A lone histidine, set between two leucines where a helix gives way to a loop, marked the site on our target, a bacterial putative pre-16S rRNA nuclease. Around it lay a largely helical surface of hydrophobic and charged side chains.

The target sequence: MGRIAAIDYGLKRIGLAVSDASRRLALPVGMVPGGKKAIQNIQSALPLKEIGLIVIGLPLEMSGKKGAMASMVEEFAHLLEEALHIPVQLLDERLSTKLAHVKLKELHLNRKAREKKLDMIAATLLLQTYLDQRSSQST

The starting binder, a nanobody: QLQLVESGGGLVQAGGSLRLSCTASGSAPLMGWFRQGPGKEREFVAIIIVQSGSTYYVDSVKGRFTISRDNAKNTLYLQMNSLKSEDTAVYYCGALRWEGGFKVYWGKGTRVTVSS

The predicted pose of the binder on its target:
């Protein structure tokens, strides 16, 4: 079974969260740099031997269309699954990290450089919402 | 609709303490305390990820303020110690709840005045 990890993918910063062993509680892990070494940085930060599934929110543009960022996330998900040999699931656009960040900004939790925890918080919220939906859906 | 009701505000001398309470009518994955000082925009003070208990604070209150939650009563607390005049503000309980999308909820606020 294993734990579930959530990734808030970004070009500069990547937010990380991981579930407990029972897949009920989302726990923050931290942030790692994005870019060319993103996968290596994730490997160093996550307890990969304990993880059986990785989830990533698929960002959509305001029109609902997949833009450049969504294509980058899809490509990243593919590369990550090949590198780690852990299934990667792209989440429903309603659970996207972009929408979580919009709502975090509405709560005045903005992305100023000194607030380095926002990507981790977004990843944690995404994961907790995903876990809650799984238990209510009997799957 | 999630309802958030704050209490515990008041007048206190610098160096003193207050404890704020926020009673919620339901659950939310993220809750927190926010404040709006005179002439300022609302800012975050402390948040909690409800299920894990993980907490985060704005730097200016670290070591002085403690956010906590009573799981049984859906009540959020803010213990404010070593209060300073710059802590004078209306304090709001806020929450982020999933309802087919994330939705933000606010309480009405409770006033804290720190006199020197």
């Amino acid at each position: 079974m294993g734990r579930i990890a959530a990734i808030d993918y970004g070009l500069k910063r990547i937010g990380l969260a991981v579930s407990d062993a029972s897949r009920r509680l989302a726990l923050p892990v931290g942030m790692v740099p994005g870019g060319k070494k993103a996968i290596q940085n994730i490997q160093s930060a996550l307890p990969l031997k304990e993880i059986g599934l990785i989830v990533i929110g698929l960002p959509l543009e305001m029109s609902g269309k997949k833009g450049a960022m969504a294509s980058m996330v899809e490509e990243f998900a593919h590369l990550l699954e090949e590198a780690l040999h852990i299934p990667v699931q792209l989440l429903d656009e309603r659970l996207s990290t972009k929408l979580a960040h919009v709502k975090l900004k509405e709560l005045h939790l903005n992305r100023k450089a000194r607030e380095k925890k926002l990507d981790m918080i977004a990843a944690t919220l995404l994961l907790q919402t995903y876990l809650d939906q799984r238990s209510s859906q009997s799957t | 609709q999630l309802q958030l009701v704050e209490s515990g505000g008041g007048l206190v001398q610098a160096g003193g303490s207050l404890r704020l309470s926020c009673t919620a009518s339901g659950s939310a994955p993220l809750m927190g305390w926010f404040r709006q000082g005179p002439g300022k925009e609302r800012e975050f003070v402390a948040i909690i990820i409800v299920q894990s208990g993980s907490t985060y604070y704005v730097d200016s209150v670290k070591g002085r303020f403690t956010i906590s939650r009573d799981n049984a009563k859906n009540t959020l607390y803010l213990q404010m110690n070593s209060l300073k005049s710059e802590d004078t503000a209306v304090y709001y309980c806020g929450a982020l709840r999933w309802e087919g999308g994330f939705k933000v909820y606010w309480g009405k606020g409770t006033r804290v005045t720190v006199s020197s």

Every structure and outcome here reflects a computational prediction of the interface, and none was measured in a laboratory. Numbering is sequential along each chain, with no antibody scheme.

At the start, the nanobody's Phe34, Arg42, Phe44 and Trp106 gathered around target Leu107, His108 and Leu109, while its Tyr56, Trp98 and Phe102 reached the neighbouring surface. Each design was built on and compared with the best so far, which I call the template.

## Design 1: Gly100→Ile

Binder Gly100 only grazed target Arg94. Putting isoleucine there was predicted to be strongly deleterious, and the nanobody could no longer be placed with confidence. So faint a contact hardly explains this; perhaps the loop needed a backbone shape that glycine adopts easily.

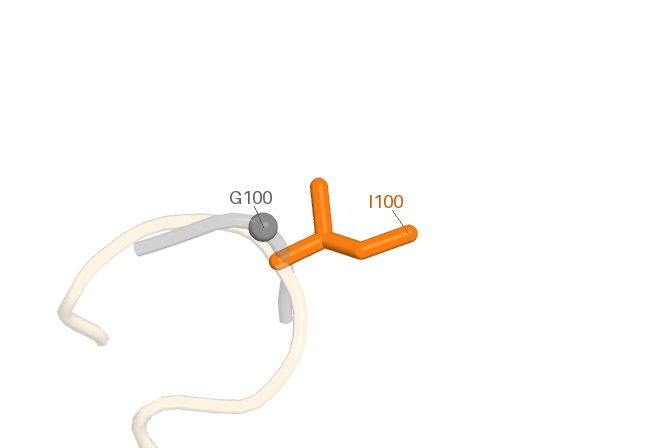
Gly100→Ile is laid onto the template's pose, old side chain gray and new orange, with no target residue (otherwise blue) near enough to draw. Throughout, dashed lines are the polar contacts of just the one model drawn; only those that persist from model to model count as bonds in the text.

## Design 2: Val104→Thr

Binder Val104 rested against target Lys103, Glu106 and Leu107. With threonine, predicted affinity decreased, and no reliable pose emerged. Threonine keeps valine's shape but trades a methyl for a hydroxyl, which probably suited the leucine and the carbon stems of the charged residues less well.

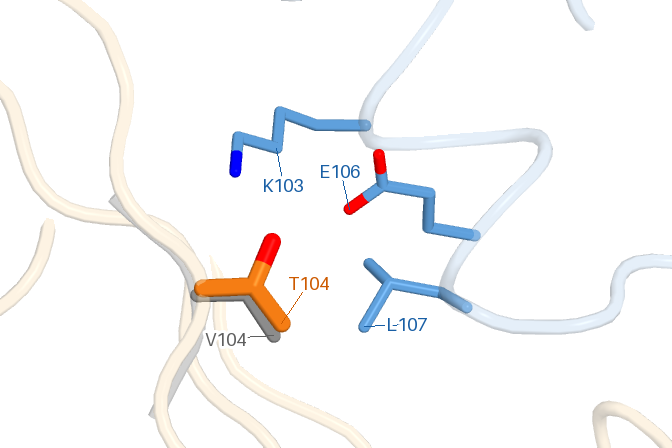
Val104→Thr is shown with target Lys103, Glu106 and Leu107.

## Design 3: Gly100→Ser/Phe102→Gln

This pair changed binder Gly100, at the edge of target Arg94, and binder Phe102, which lay across target Ala100, Lys103 and Leu125. The design came out far behind in the prediction, with its placement uncertain. Losing a ring from a hydrophobic patch or constraining the loop could each have been responsible.

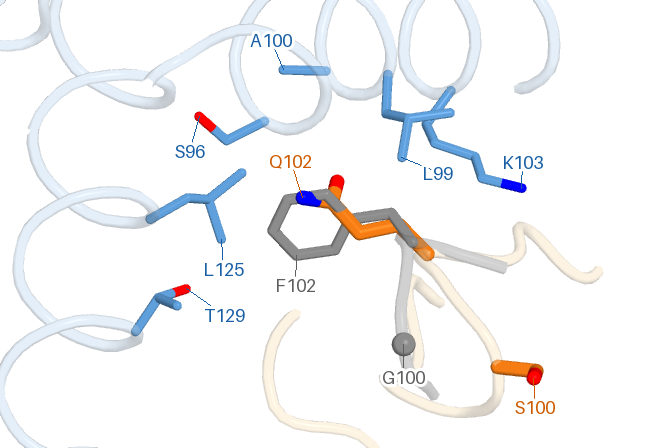
Gly100→Ser/Phe102→Gln appears among target residues including Ala100, Lys103, Leu125 and Thr129.

## Design 4: Val104→Ile

Isoleucine added one carbon to the binder valine that met target Lys103, Glu106 and Leu107. The modelled interaction got weaker, leaving no trustworthy contacts to inspect. Since isoleucine is also hydrophobic, I infer that fit mattered here as well as polarity.

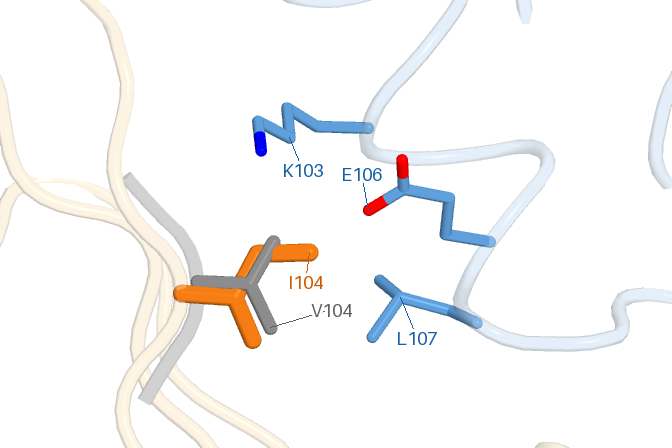
Val104→Ile is drawn beside target Lys103, Glu106 and Leu107.

## Design 5: Tyr56→Trp

Binder Tyr56 leaned on target Lys117, Met120 and Ile121. Tryptophan was predicted to stabilize the complex, and this design became the template.

The new ring kept those partners and added target Pro28 and Thr124, suggesting that its broader face covered more nonpolar surface. Elsewhere, binder Ile49 reached target Gln128, binder Phe102 reached target Thr129, and binder Ser52 hydrogen-bonded to the backbone of target Ala26. Binder Gln51 let go of target Leu25.

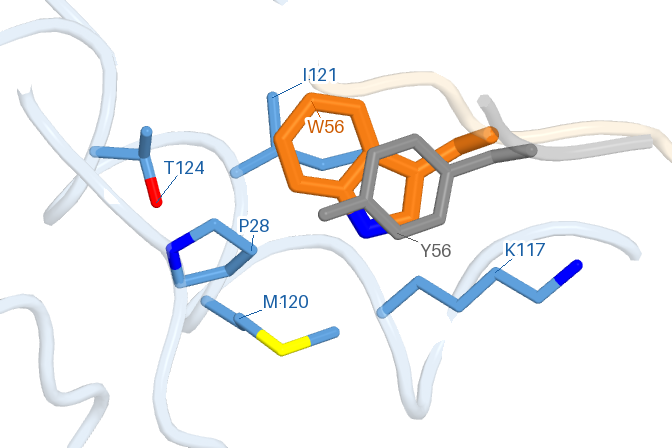
Tyr56→Trp is shown with target Pro28, Lys117, Met120, Ile121 and Thr124.

## Design 6: Leu96→Tyr

Binder Leu96 nestled among target Lys103, Leu104 and Leu107. Predicted affinity fell sharply with tyrosine, and no convincing arrangement remained. A long, rigid ring with a polar tip may have been too much for a space that accommodated leucine.

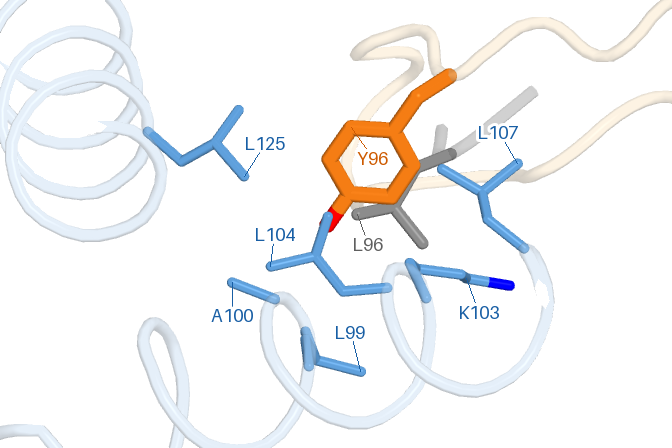
Leu96→Tyr appears with target residues including Lys103, Leu104, Leu107 and Leu125.

## Design 7: Val104→Tyr

Here an aromatic ring replaced the binder valine beside target Lys103, Glu106 and Leu107. The change was predicted to destabilize the complex severely, and the pose was unresolved. Crowding seems a likely reason, given that the smaller step to isoleucine had cost less.

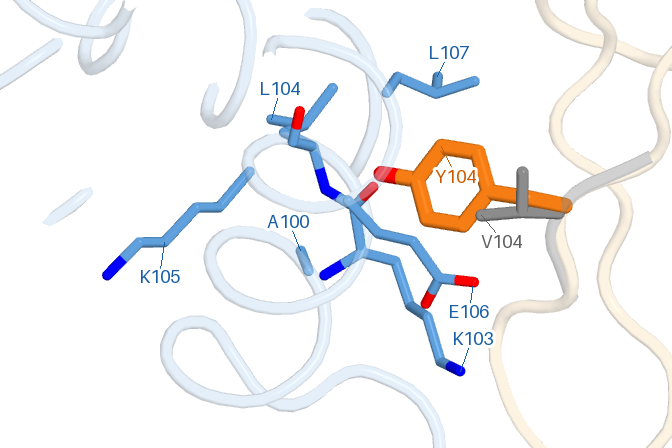
Val104→Tyr is laid onto the template's pose near target residues including Lys103, Glu106 and Leu107.

## Design 8: Ile49→Thr

In the template, binder Ile49 touched target Thr124 and Gln128. The threonine version came out behind in the prediction. It merely brushed target Thr124, which binder Trp56 also stopped touching. A shorter, more polar side chain presumably left this part of the helix loosely covered.

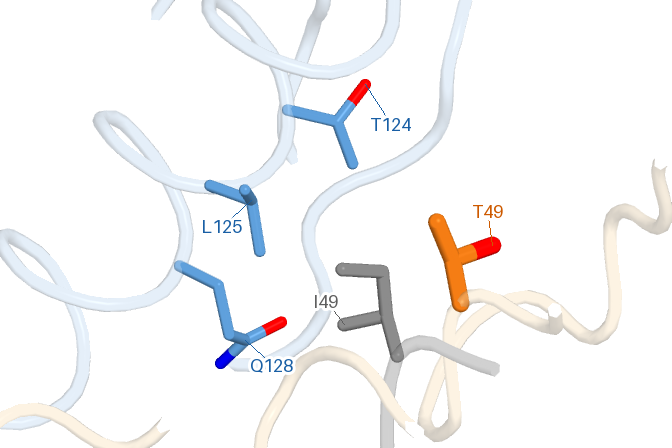
Ile49→Thr is drawn with target Thr124, Leu125 and Gln128.

## Design 9: Trp56→Tyr/Trp98→Tyr

Binder Trp56 spanned target Pro28, Lys117, Met120, Ile121 and Thr124, while binder Trp98 met target Arg94, Leu95 and Thr129. With both turned to tyrosine, the modelled interaction got much weaker.

Position 56 lost target Pro28 and Thr124, position 98 lost target Arg94, and binder Ser52 lost its hydrogen bond. Reversing the earlier change at 56 probably contributed, although this pair alone could not divide the cost.

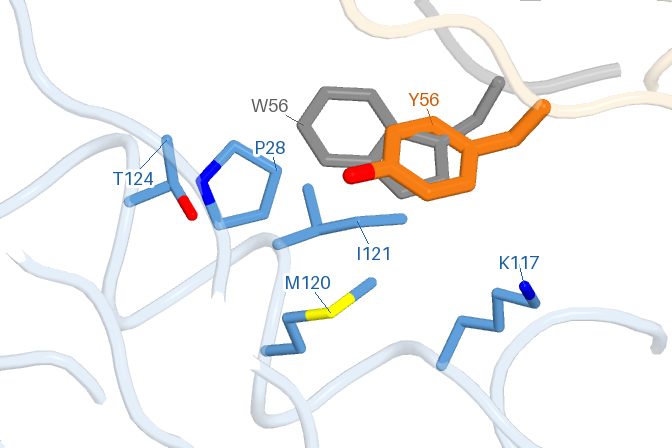
Trp56→Tyr is shown with target Pro28, Lys117, Met120, Ile121 and Thr124.

## Design 10: Ile47→Met/Ser52→Ile

Binder Ile47 had no consistent partner in this template, and binder Ser52 hydrogen-bonded to the backbone of target Ala26. Together, the changes were predicted to be highly deleterious, with no dependable pose. Isoleucine may have crowded the target loop, or methionine may have disturbed the nanobody's own packing; neither was tried alone.

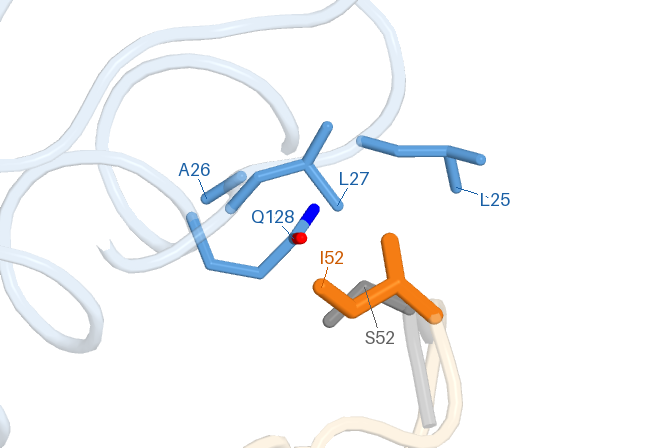
Ser52→Ile is laid onto the template's pose beside target Leu25, Ala26, Leu27 and Gln128.

## Design 11: Trp98→Leu

Leucine replaced the binder tryptophan lying against target Arg94, Leu95 and Thr129. This was predicted to be neutral, and the template kept Trp98. The leucine held on to target Thr129 and picked up Gln133, so the new contact may have offset those it gave up.

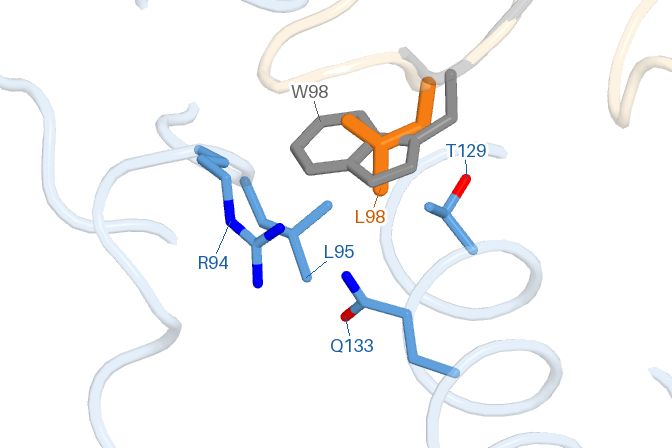
Trp98→Leu appears with target Arg94, Leu95, Thr129 and Gln133.

## Design 12: Trp98→Tyr

The same binder tryptophan, next to target Arg94, Leu95 and Thr129, now became tyrosine. Predicted affinity was essentially unchanged, and so the template stood. Tyrosine retained target Leu95 and Thr129, implying that the Arg94 contact was dispensable. That pointed to position 56 as the main liability in design 9, though the two changes might have compounded.

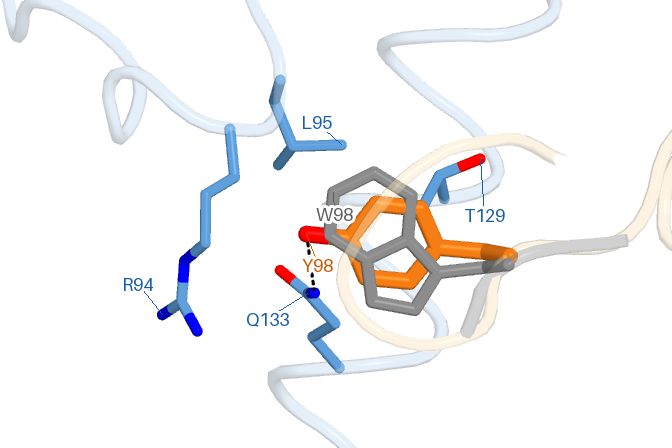
Trp98→Tyr is drawn with target Arg94, Leu95, Thr129 and Gln133.

## Design 13: Ser52→Ala/Ser54→Tyr

Of these two binder serines, Ser52 bonded to the backbone of target Ala26 and Ser54 touched target Pro28. The design came out ahead in the prediction, and both changes were carried forward.

Ala52 gave up the hydrogen bond and only skimmed target Leu25, Ala26 and Pro28, while Tyr54 bridged target Pro28 and Met120. Binder Trp56 ceded those two and gained target Arg114, and binder Ile49 traded target Gln128 for Ile121. Added aromatic packing plausibly outweighed the lost bond, but neither change can be credited alone.

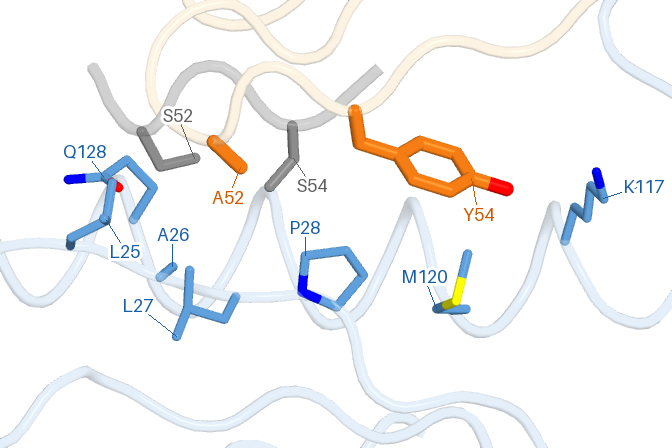
Ser52→Ala/Ser54→Tyr is shown with target residues including Leu25, Ala26, Pro28 and Met120.

## Design 14: Pro29→Ser

Binder Pro29 sat against target Leu125. With serine, predicted affinity increased, making this the template. Serine scarcely reached that leucine, and binder Leu96 lost target Leu104, so the contacts did not explain the gain. Removing proline's backbone restraint may have let the loop settle.

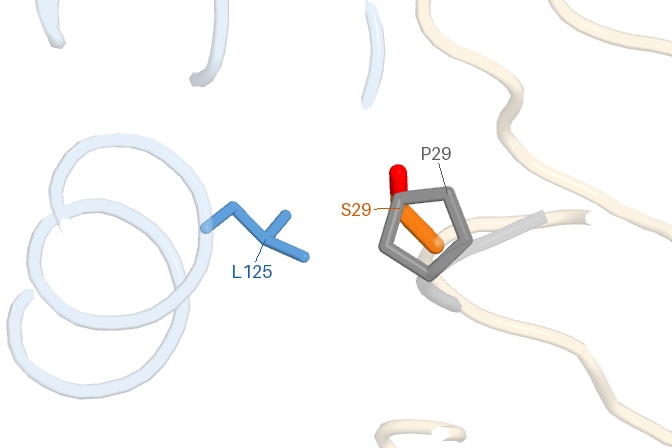
Pro29→Ser appears beside target Leu125.

## Design 15: Trp56→Tyr/Val104→Ser

By now, binder Trp56 contacted target Lys117, Leu118 and Ile121, and binder Val104 contacted target Lys103 and Glu106. Replacing both was predicted to destabilize the complex greatly.

Tyr56 exchanged target Leu118 for Ala113, and Ser104 hydrogen-bonded to target Glu106 in place of valine's packing. Binder Gln51 also lost its hydrogen bond to target Asp132. The new polar contact apparently could not repay the reduced nonpolar surface at the two positions.

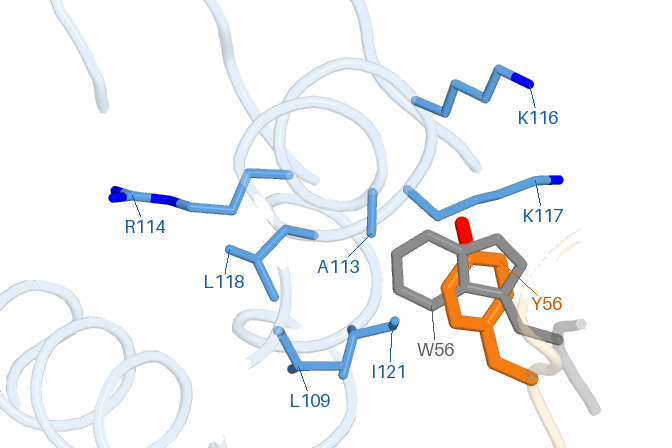
Trp56→Tyr is drawn among target residues including Ala113, Lys117, Leu118 and Ile121.

## Design 16: Tyr54→Arg

Binder Tyr54 lay across target Pro28 and Met120. Arginine made the modelled interaction far weaker. It touched only the proline, while binder Leu30 lost target Leu125 and binder Gln51 lost its bond to target Asp132. A flexible, charged chain was probably a poor substitute for a ring on this nonpolar patch.

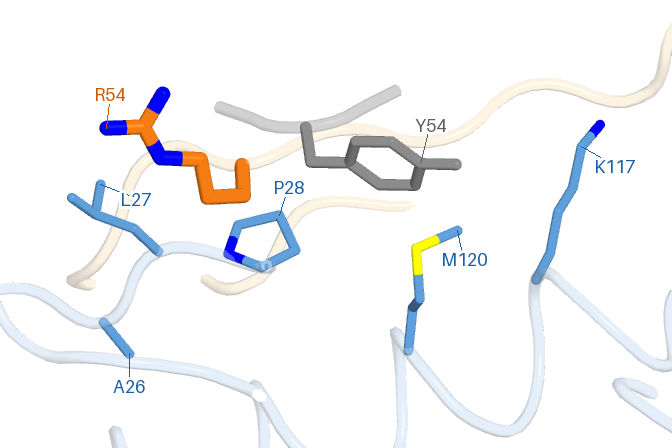
Tyr54→Arg is shown with target Ala26, Leu27, Pro28, Lys117 and Met120.

## Design 17: Tyr54→Leu/Gly94→Ile

These changes replaced the binder ring on target Pro28 and Met120, along with a binder glycine just within reach of target Leu107. Predicted affinity decreased steeply.

Leu54 kept only target Pro28, and Ile94 found no lasting partner. The nanobody shifted, its Phe34 and Phe44 leaving target Leu109 and its Arg42 leaving target His108. New bulk at 94 may have displaced that face, though the missing ring could also have contributed.

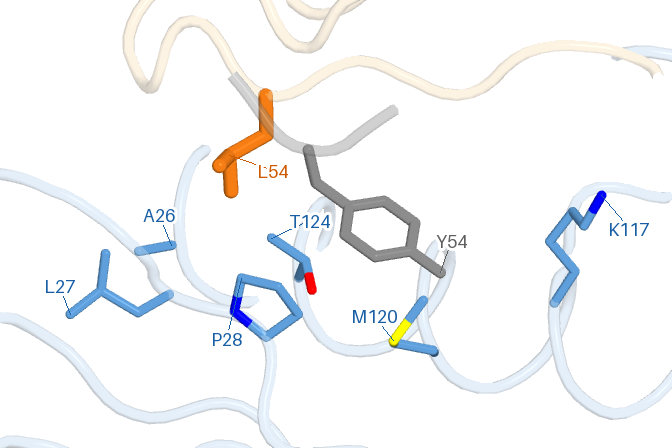
Tyr54→Leu appears with target residues including Pro28, Lys117, Met120 and Thr124.

## The overall picture

The best of the series was design 14, carrying Pro29→Ser/Ser52→Ala/Ser54→Tyr/Tyr56→Trp. It came out far ahead of the start in the prediction, with a confidently modelled interface.

Its sequence: QLQLVESGGGLVQAGGSLRLSCTASGSASLMGWFRQGPGKEREFVAIIIVQAGYTWYVDSVKGRFTISRDNAKNTLYLQMNSLKSEDTAVYYCGALRWEGGFKVYWGKGTRVTVSS

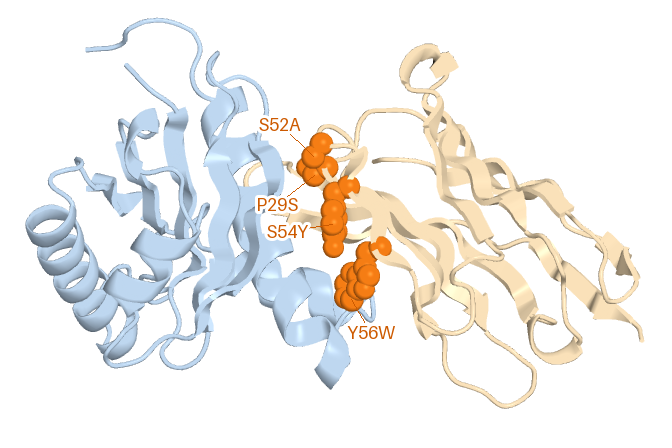
The whole final complex shows the target in pale blue and the binder in pale orange, with side chains that differ from the start as orange spheres.

So what did this target want? The predictions favored broad aromatic faces: binder Trp56 on target Lys117, Leu118 and Ile121, and binder Tyr54, accompanied by a small Ala52, across target Pro28 and Met120. They preferred hydrophobic Ile49 to threonine against target Ile121 and Thr124, and serine to proline at binder position 29.

Around target Lys103, they favored keeping the binder's nonpolar Leu96, Phe102 and Val104, with valine ahead of both larger and more polar replacements. Binder Phe34, Arg42, Phe44 and Trp106 enclosed the target's histidine and its flanking leucines, and binder Gln51 bonded to target Asp132, although none of these was varied. Binder position 98 was forgiving, accepting tryptophan, tyrosine or leucine.

The predictions argued against adding bulk at binder positions 96, 100 and 104, and, less certainly, at 52 and 94. They also disfavored trading well-fitted nonpolar packing at 49, 54 or 104 for a small polar or charged side chain.